# Exploring a nanobody interface on a Paraburkholderia unamae toxin

The surface this nanobody covers on a toxin from Paraburkholderia unamae is mostly helical, with a short stretch of strand and a loop alongside. Hydrophobic side chains lie among charged ones. All structures and binding effects here are computed, so experiments could tell a different story.

Toxin sequence, possibly a single domain: MDASFVELSLFRVRRPDYLDDEEYRALQNELLVNPAKGDVIKHSGGLRKLRCKDSRRQKGKRGGLRVIYYYYWVGGTQFWMFYIYAKDEMDDLTSHEAKALGVMLDAEIERRIAK

Starting nanobody: QVQLQESGGGLVAAGGSLRLSCAASGNTSNINIMGWYRQAPGKERELVASIFGRILKYYADSVKGRFTISRDNAKNTVYLAMASLKPEDTAVYYCAADESATLLDALLSPDGYDYWGQGTQVTVSS

Numbering is sequential along each chain, without an antibody scheme. Residues belong to the nanobody unless marked as the toxin's. Each variant is compared with the parent, the best design so far, and its replacements are kept only if it comes out ahead.

## L103V/L107P

What do a shorter side chain and a proline do in CDR3?

Result: The variant comes out far behind in the prediction. In the parent, L103 rests against toxin A107 and L107 grazes toxin L10. The variant cannot be placed reliably. Proline may distort the loop, but neither replacement is tested alone.

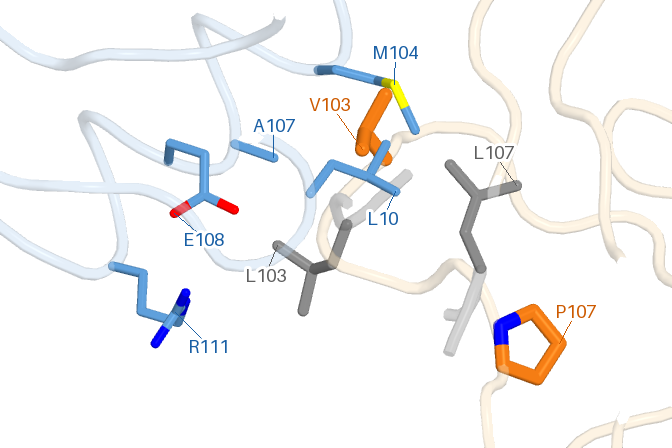
L103V/L107P overlaid on the parent's pose near toxin L10 and A107, with old side chains gray, new ones orange and toxin residues blue. These views use one predicted model apiece and draw its polar contacts as dashes; the discussion ignores those that don't recur across predictions.

## T102N/L103F

How does CDR3 fare with an amide and an aromatic ring?

Result: This pair is predicted to weaken binding. N102, like the threonine, only skims the toxin. F103 leans on toxin R111 where leucine met toxin A107, and Y58 loses contact with toxin L10, hinting at a shifted fit.

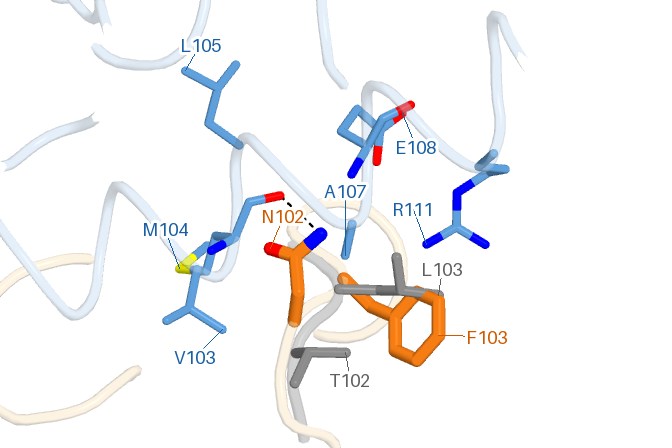
T102N/L103F near toxin M104, A107 and R111.

## L108S

What happens when this CDR3 leucine becomes small and polar?

Result: L108S is predicted to impair binding severely. Leucine covers toxin S9, L10 and V13, while the serine variant has no dependable binding arrangement. This largely hydrophobic patch probably needs a substantial nonpolar partner.

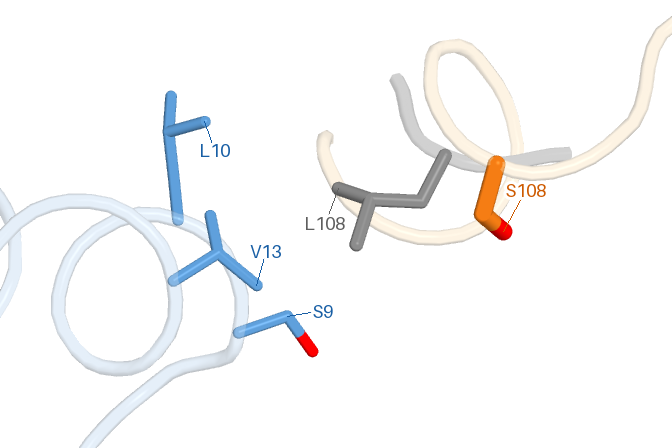
L108S beside toxin S9, L10 and V13.

## F52I/L104V

How do beta-branched side chains suit CDR2 and CDR3?

Result: The prediction puts this variant far behind, with its placement uncertain. The parent's F52 lies against toxin A100 and M104, and L104 against toxin L8, F82 and M104. The smaller replacements may fail to fill those spaces.

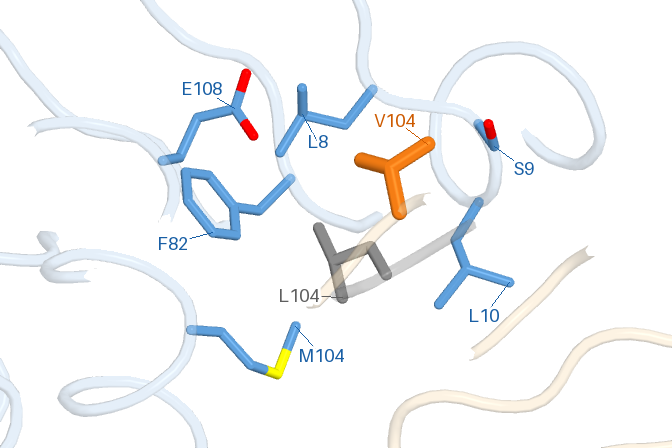
L104V near toxin L8, F82 and M104.

## G53F

What follows when a CDR2 glycine gains a ring?

Result: G53F is predicted to improve binding and becomes the parent. Glycine makes no lasting contact, whereas phenylalanine reaches toxin H96 and A100. Covering more of this helix is the likely benefit.

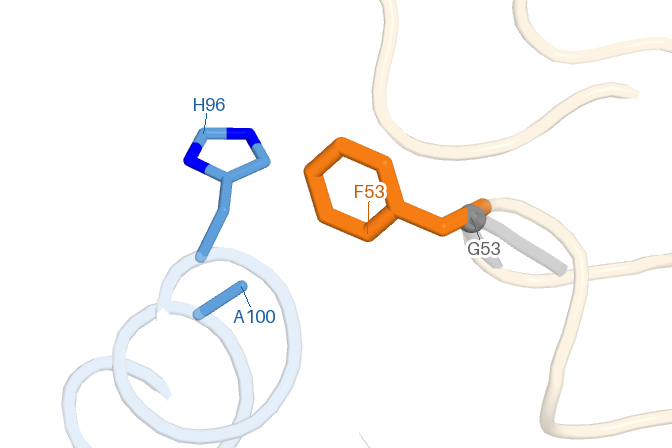
G53F beside toxin H96 and A100.

## L56Q/D105N

What is the effect of an amide in each of CDR2 and CDR3?

Result: Predicted binding weakens sharply, and no reliable complex emerges. In the parent, L56 nestles among toxin L10, Y83 and L101, and D105 hydrogen-bonds to toxin S9. Glutamine may be too polar for its surroundings, though removing the aspartate's charge could also matter.

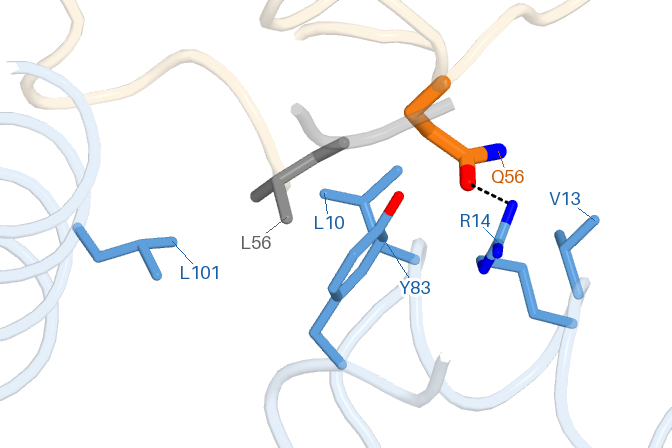
L56Q near toxin L10, Y83 and L101.

## L56H/Y58L

How does CDR2 respond to histidine and leucine here?

Result: The variant falls far behind in the prediction and cannot be positioned with confidence. It alters both L56 and Y58, which lies over toxin L10 and V13. Polarity at 56 is again a suspect, but so is losing the tyrosine ring.

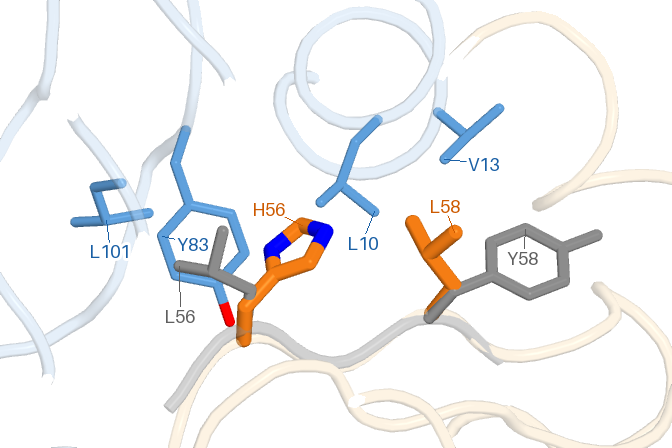
L56H/Y58L overlaid on the parent's pose near toxin L10, V13, Y83 and L101.

## I55S/L103S

What if serine replaces a hydrophobic residue in both CDR2 and CDR3?

Result: The pair is predicted to strengthen binding, making it the new parent. I55 touches toxin M90, L93, E97 and L101 and forms a backbone hydrogen bond with toxin Y83; S55 keeps only the M90 contact. L103 lies against toxin A107, E108 and R111, while S103 merely brushes that helix.

Nearby, F53 gains contact with toxin E97, R54 trades its salt bridge to that glutamate for a backbone hydrogen bond, and L56 shifts from toxin L101 to M90. Smaller side chains may let the loops settle differently, but the contacts do not clearly explain the gain.

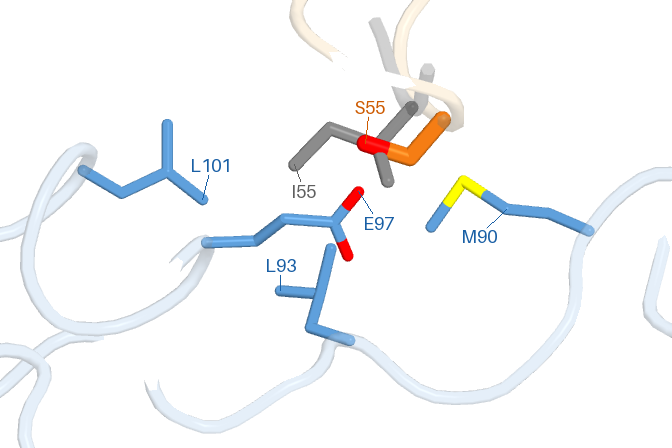
I55S near toxin M90, L93, E97 and L101.

## N30G/L107M

What do glycine in CDR1 and methionine in CDR3 change?

Result: This variant comes out ahead in the prediction and is carried forward. Position 30 has no persistent toxin contact either way. Flexible M107 settles against toxin L10, which leucine only grazed, and S103 gains a hydrogen bond to toxin E108. These contacts may help, though a contribution from G30 cannot be excluded.

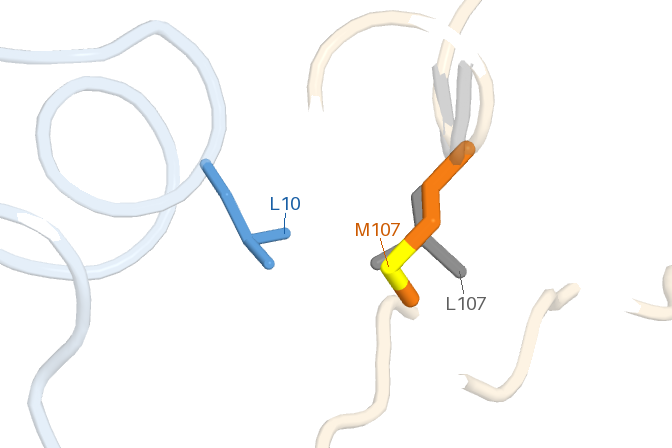
L107M beside toxin L10.

## F53W

How does a larger ring compare at this CDR2 position?

Result: Predicted binding is about the same, so F53 stays. Tryptophan keeps the contacts with toxin H96 and E97 but loses toxin A100, while T102 picks up toxin A107. Either ring seems adequate.

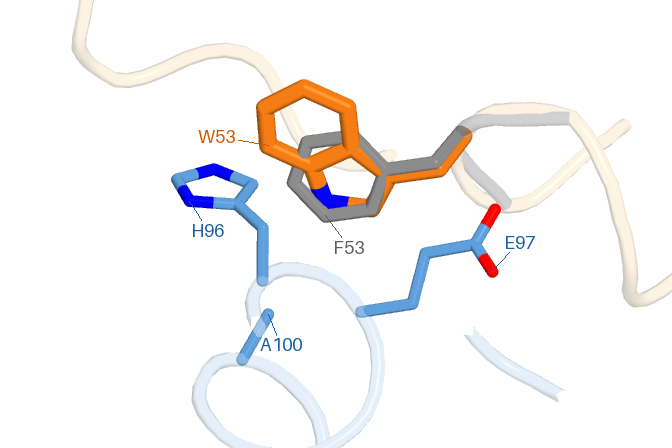
F53W near toxin H96, E97 and A100.

## S55K

What does a long, positive side chain do here in CDR2?

Result: S55K finishes level with the parent in the prediction. In this parent, serine touches toxin M90 and hydrogen-bonds to toxin E97. Lysine adds contact with toxin L93, a salt bridge to E97 and a hydrogen bond to the toxin's D92 backbone. Losses elsewhere, including R54's backbone bond to toxin E97, may offset these gains.

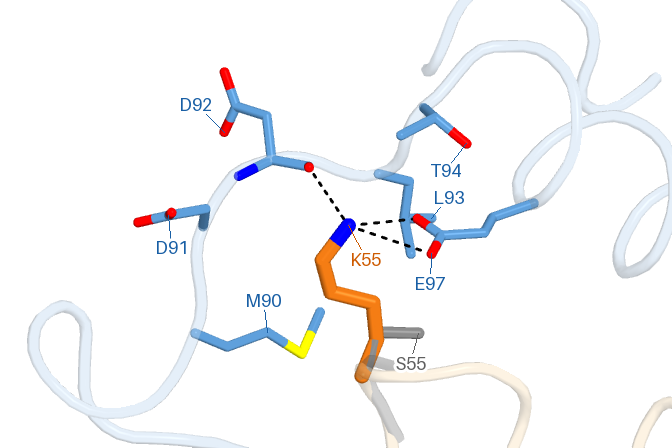
S55K among toxin M90, D92, L93 and E97.

## F52L

What happens when this CDR2 ring becomes aliphatic?

Result: F52L is predicted to impair binding. Phenylalanine spans toxin A100, L101 and M104, but leucine reaches only M104. F53 also loses toxin H96, and R54 and S55 lose their hydrogen bonds to toxin E97, suggesting that the ring helps seat the loop.

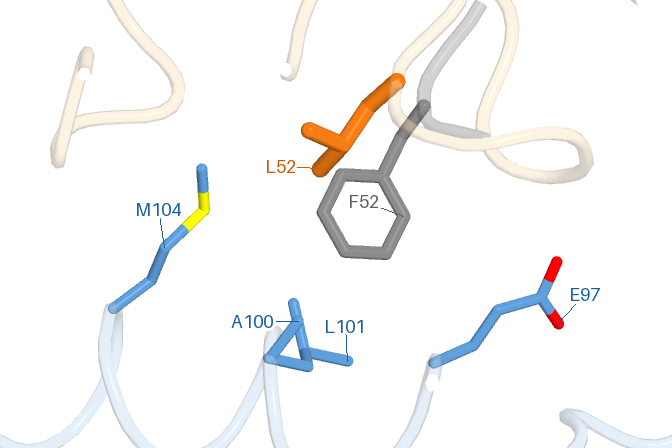
F52L near toxin A100, L101 and M104.

## S103V/D105T

How do valine and threonine perform in CDR3?

Result: The variant lands far behind in the prediction. Valine cannot make serine's hydrogen bond to toxin E108, and T105 only brushes toxin S9, to which aspartate bonds. Hydrogen bonds from T102 to toxin R111 and from S55 to toxin E97 also vanish. Losing this polar network plausibly explains the drop.

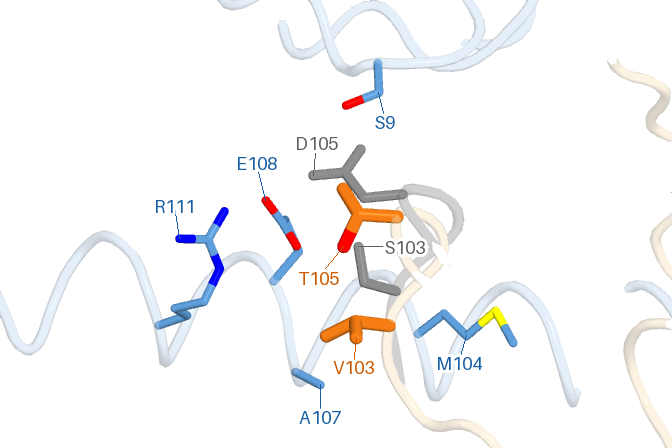
S103V/D105T near toxin S9, E108 and R111.

## F52M/L104W

What comes of removing a ring from CDR2 and adding one to CDR3?

Result: Together they are predicted to weaken binding greatly. W104 keeps leucine's contacts with toxin L10, L101 and M104, adds toxin L8 and F82, and forms new hydrogen bonds. Yet M52 retains only toxin M104, and CDR2's hydrogen bonds to toxin E97 disappear. Added contacts in one loop may not compensate for unsettling another.

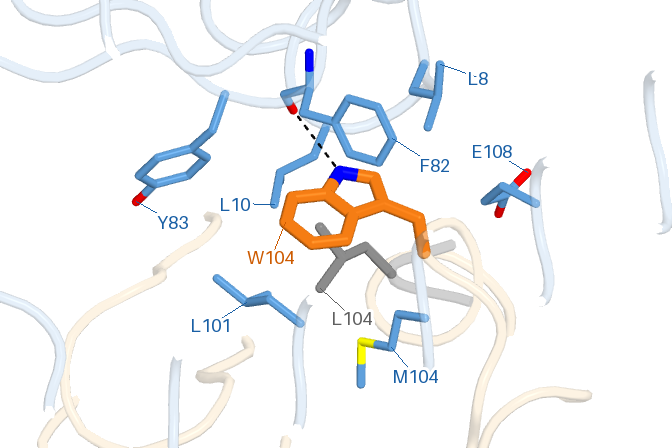
L104W among toxin L8, L10, F82, L101 and M104.

## N32T/F52L

How does leucine at 52 behave alongside a CDR1 threonine?

Result: This combination comes out behind in the prediction, as F52L does alone. T32 loses asparagine's faint contact with toxin M104, and L52 touches only toxin L101. Hydrogen bonds from S55, T102 and S103 are lost. The missing ring could account for the setback.

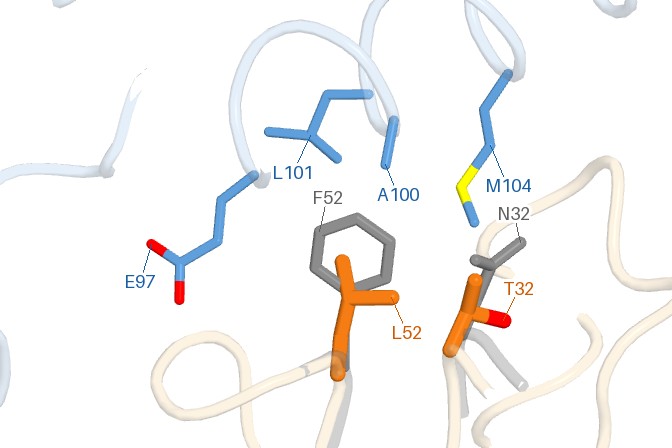
N32T/F52L near toxin A100, L101 and M104.

## L104R

What does a positive charge do at this CDR3 position?

Result: L104R is predicted to impair binding heavily. Leucine sits among toxin L10, L101 and M104, whereas arginine finds no stable contact, probably because this hydrophobic site disfavors charge. D105 also ends up near the like-charged toxin E108, and hydrogen bonds to toxin E97 and R111 are lost.

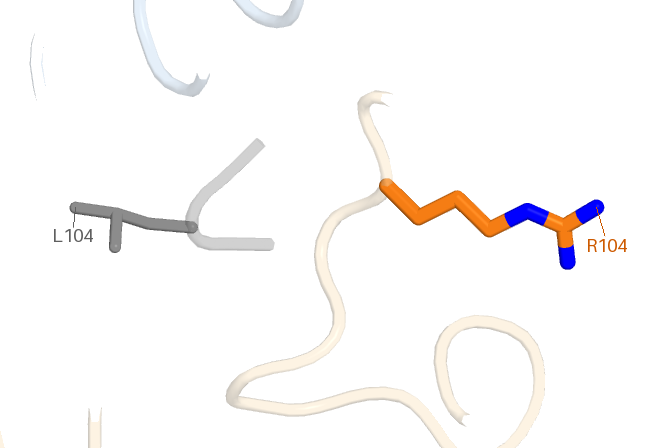
L104R with the parent overlaid on the new pose, where no toxin residue is near enough to draw.

## F52W

How does tryptophan compare with this CDR2 phenylalanine?

Result: Predicted binding is essentially unchanged, and F52 stays. Tryptophan still covers toxin A100, L101 and M104 and adds toxin E97, although R54 loses its backbone bond there. Given the aliphatic variants, a broad aromatic face seems to be what counts.

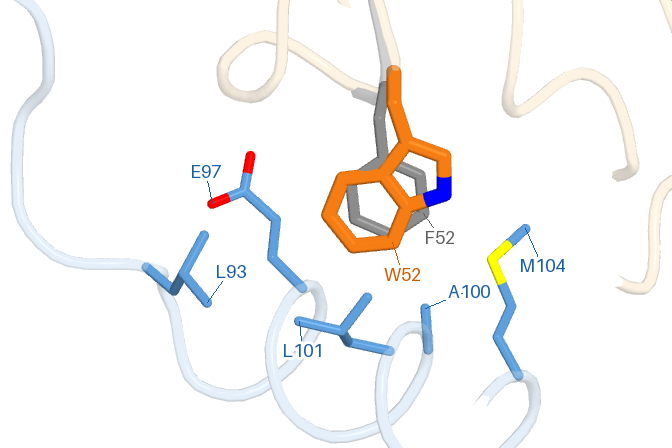
F52W near toxin E97, A100, L101 and M104.

## What the predictions favor

The best design carries N30G/G53F/I55S/L103S/L107M. It comes out far ahead of the start in the prediction, with a confidently modelled interface.

Final nanobody: QVQLQESGGGLVAAGGSLRLSCAASGNTSGINIMGWYRQAPGKERELVASIFFRSLKYYADSVKGRFTISRDNAKNTVYLAMASLKPEDTAVYYCAADESATSLDAMLSPDGYDYWGQGTQVTVSS

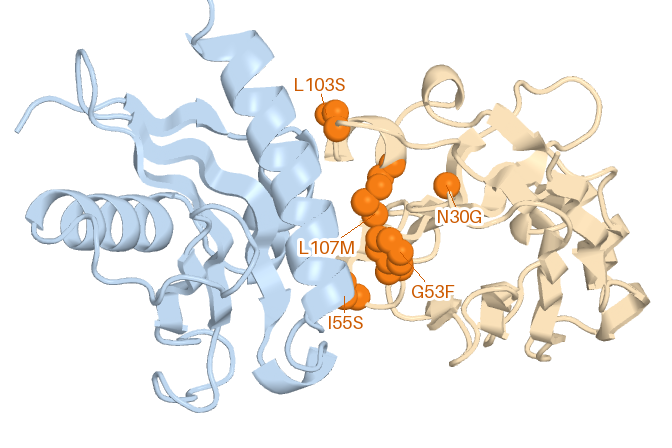
The final complex, with the toxin pale blue, the nanobody pale orange and changed side chains as orange spheres.

The predictions favor aromatic rings at 52 and 53, covering the toxin helix from H96 to M104. They also favor leucine at 104, among toxin L10, L101 and M104, and at 108, over toxin L10 and V13. L56, Y58 and M107 complete the hydrophobic cover around toxin L10, though they are only tested in paired replacements.

Around this core, polar side chains fit: serine or lysine at 55 for toxin E97 and, less certainly, T102, S103 and D105 for toxin R111, E108 and S9. The untested K57 and K64 contribute backbone hydrogen bonds to toxin R14 and Y83 and a salt bridge to toxin D17, respectively.

The clearest things to avoid are leucine at 52, arginine at 104 and serine at 108. Polar residues at 56, valine at 103 and proline at 107 also warrant caution, as they appear only in pairs predicted to bind much more weakly.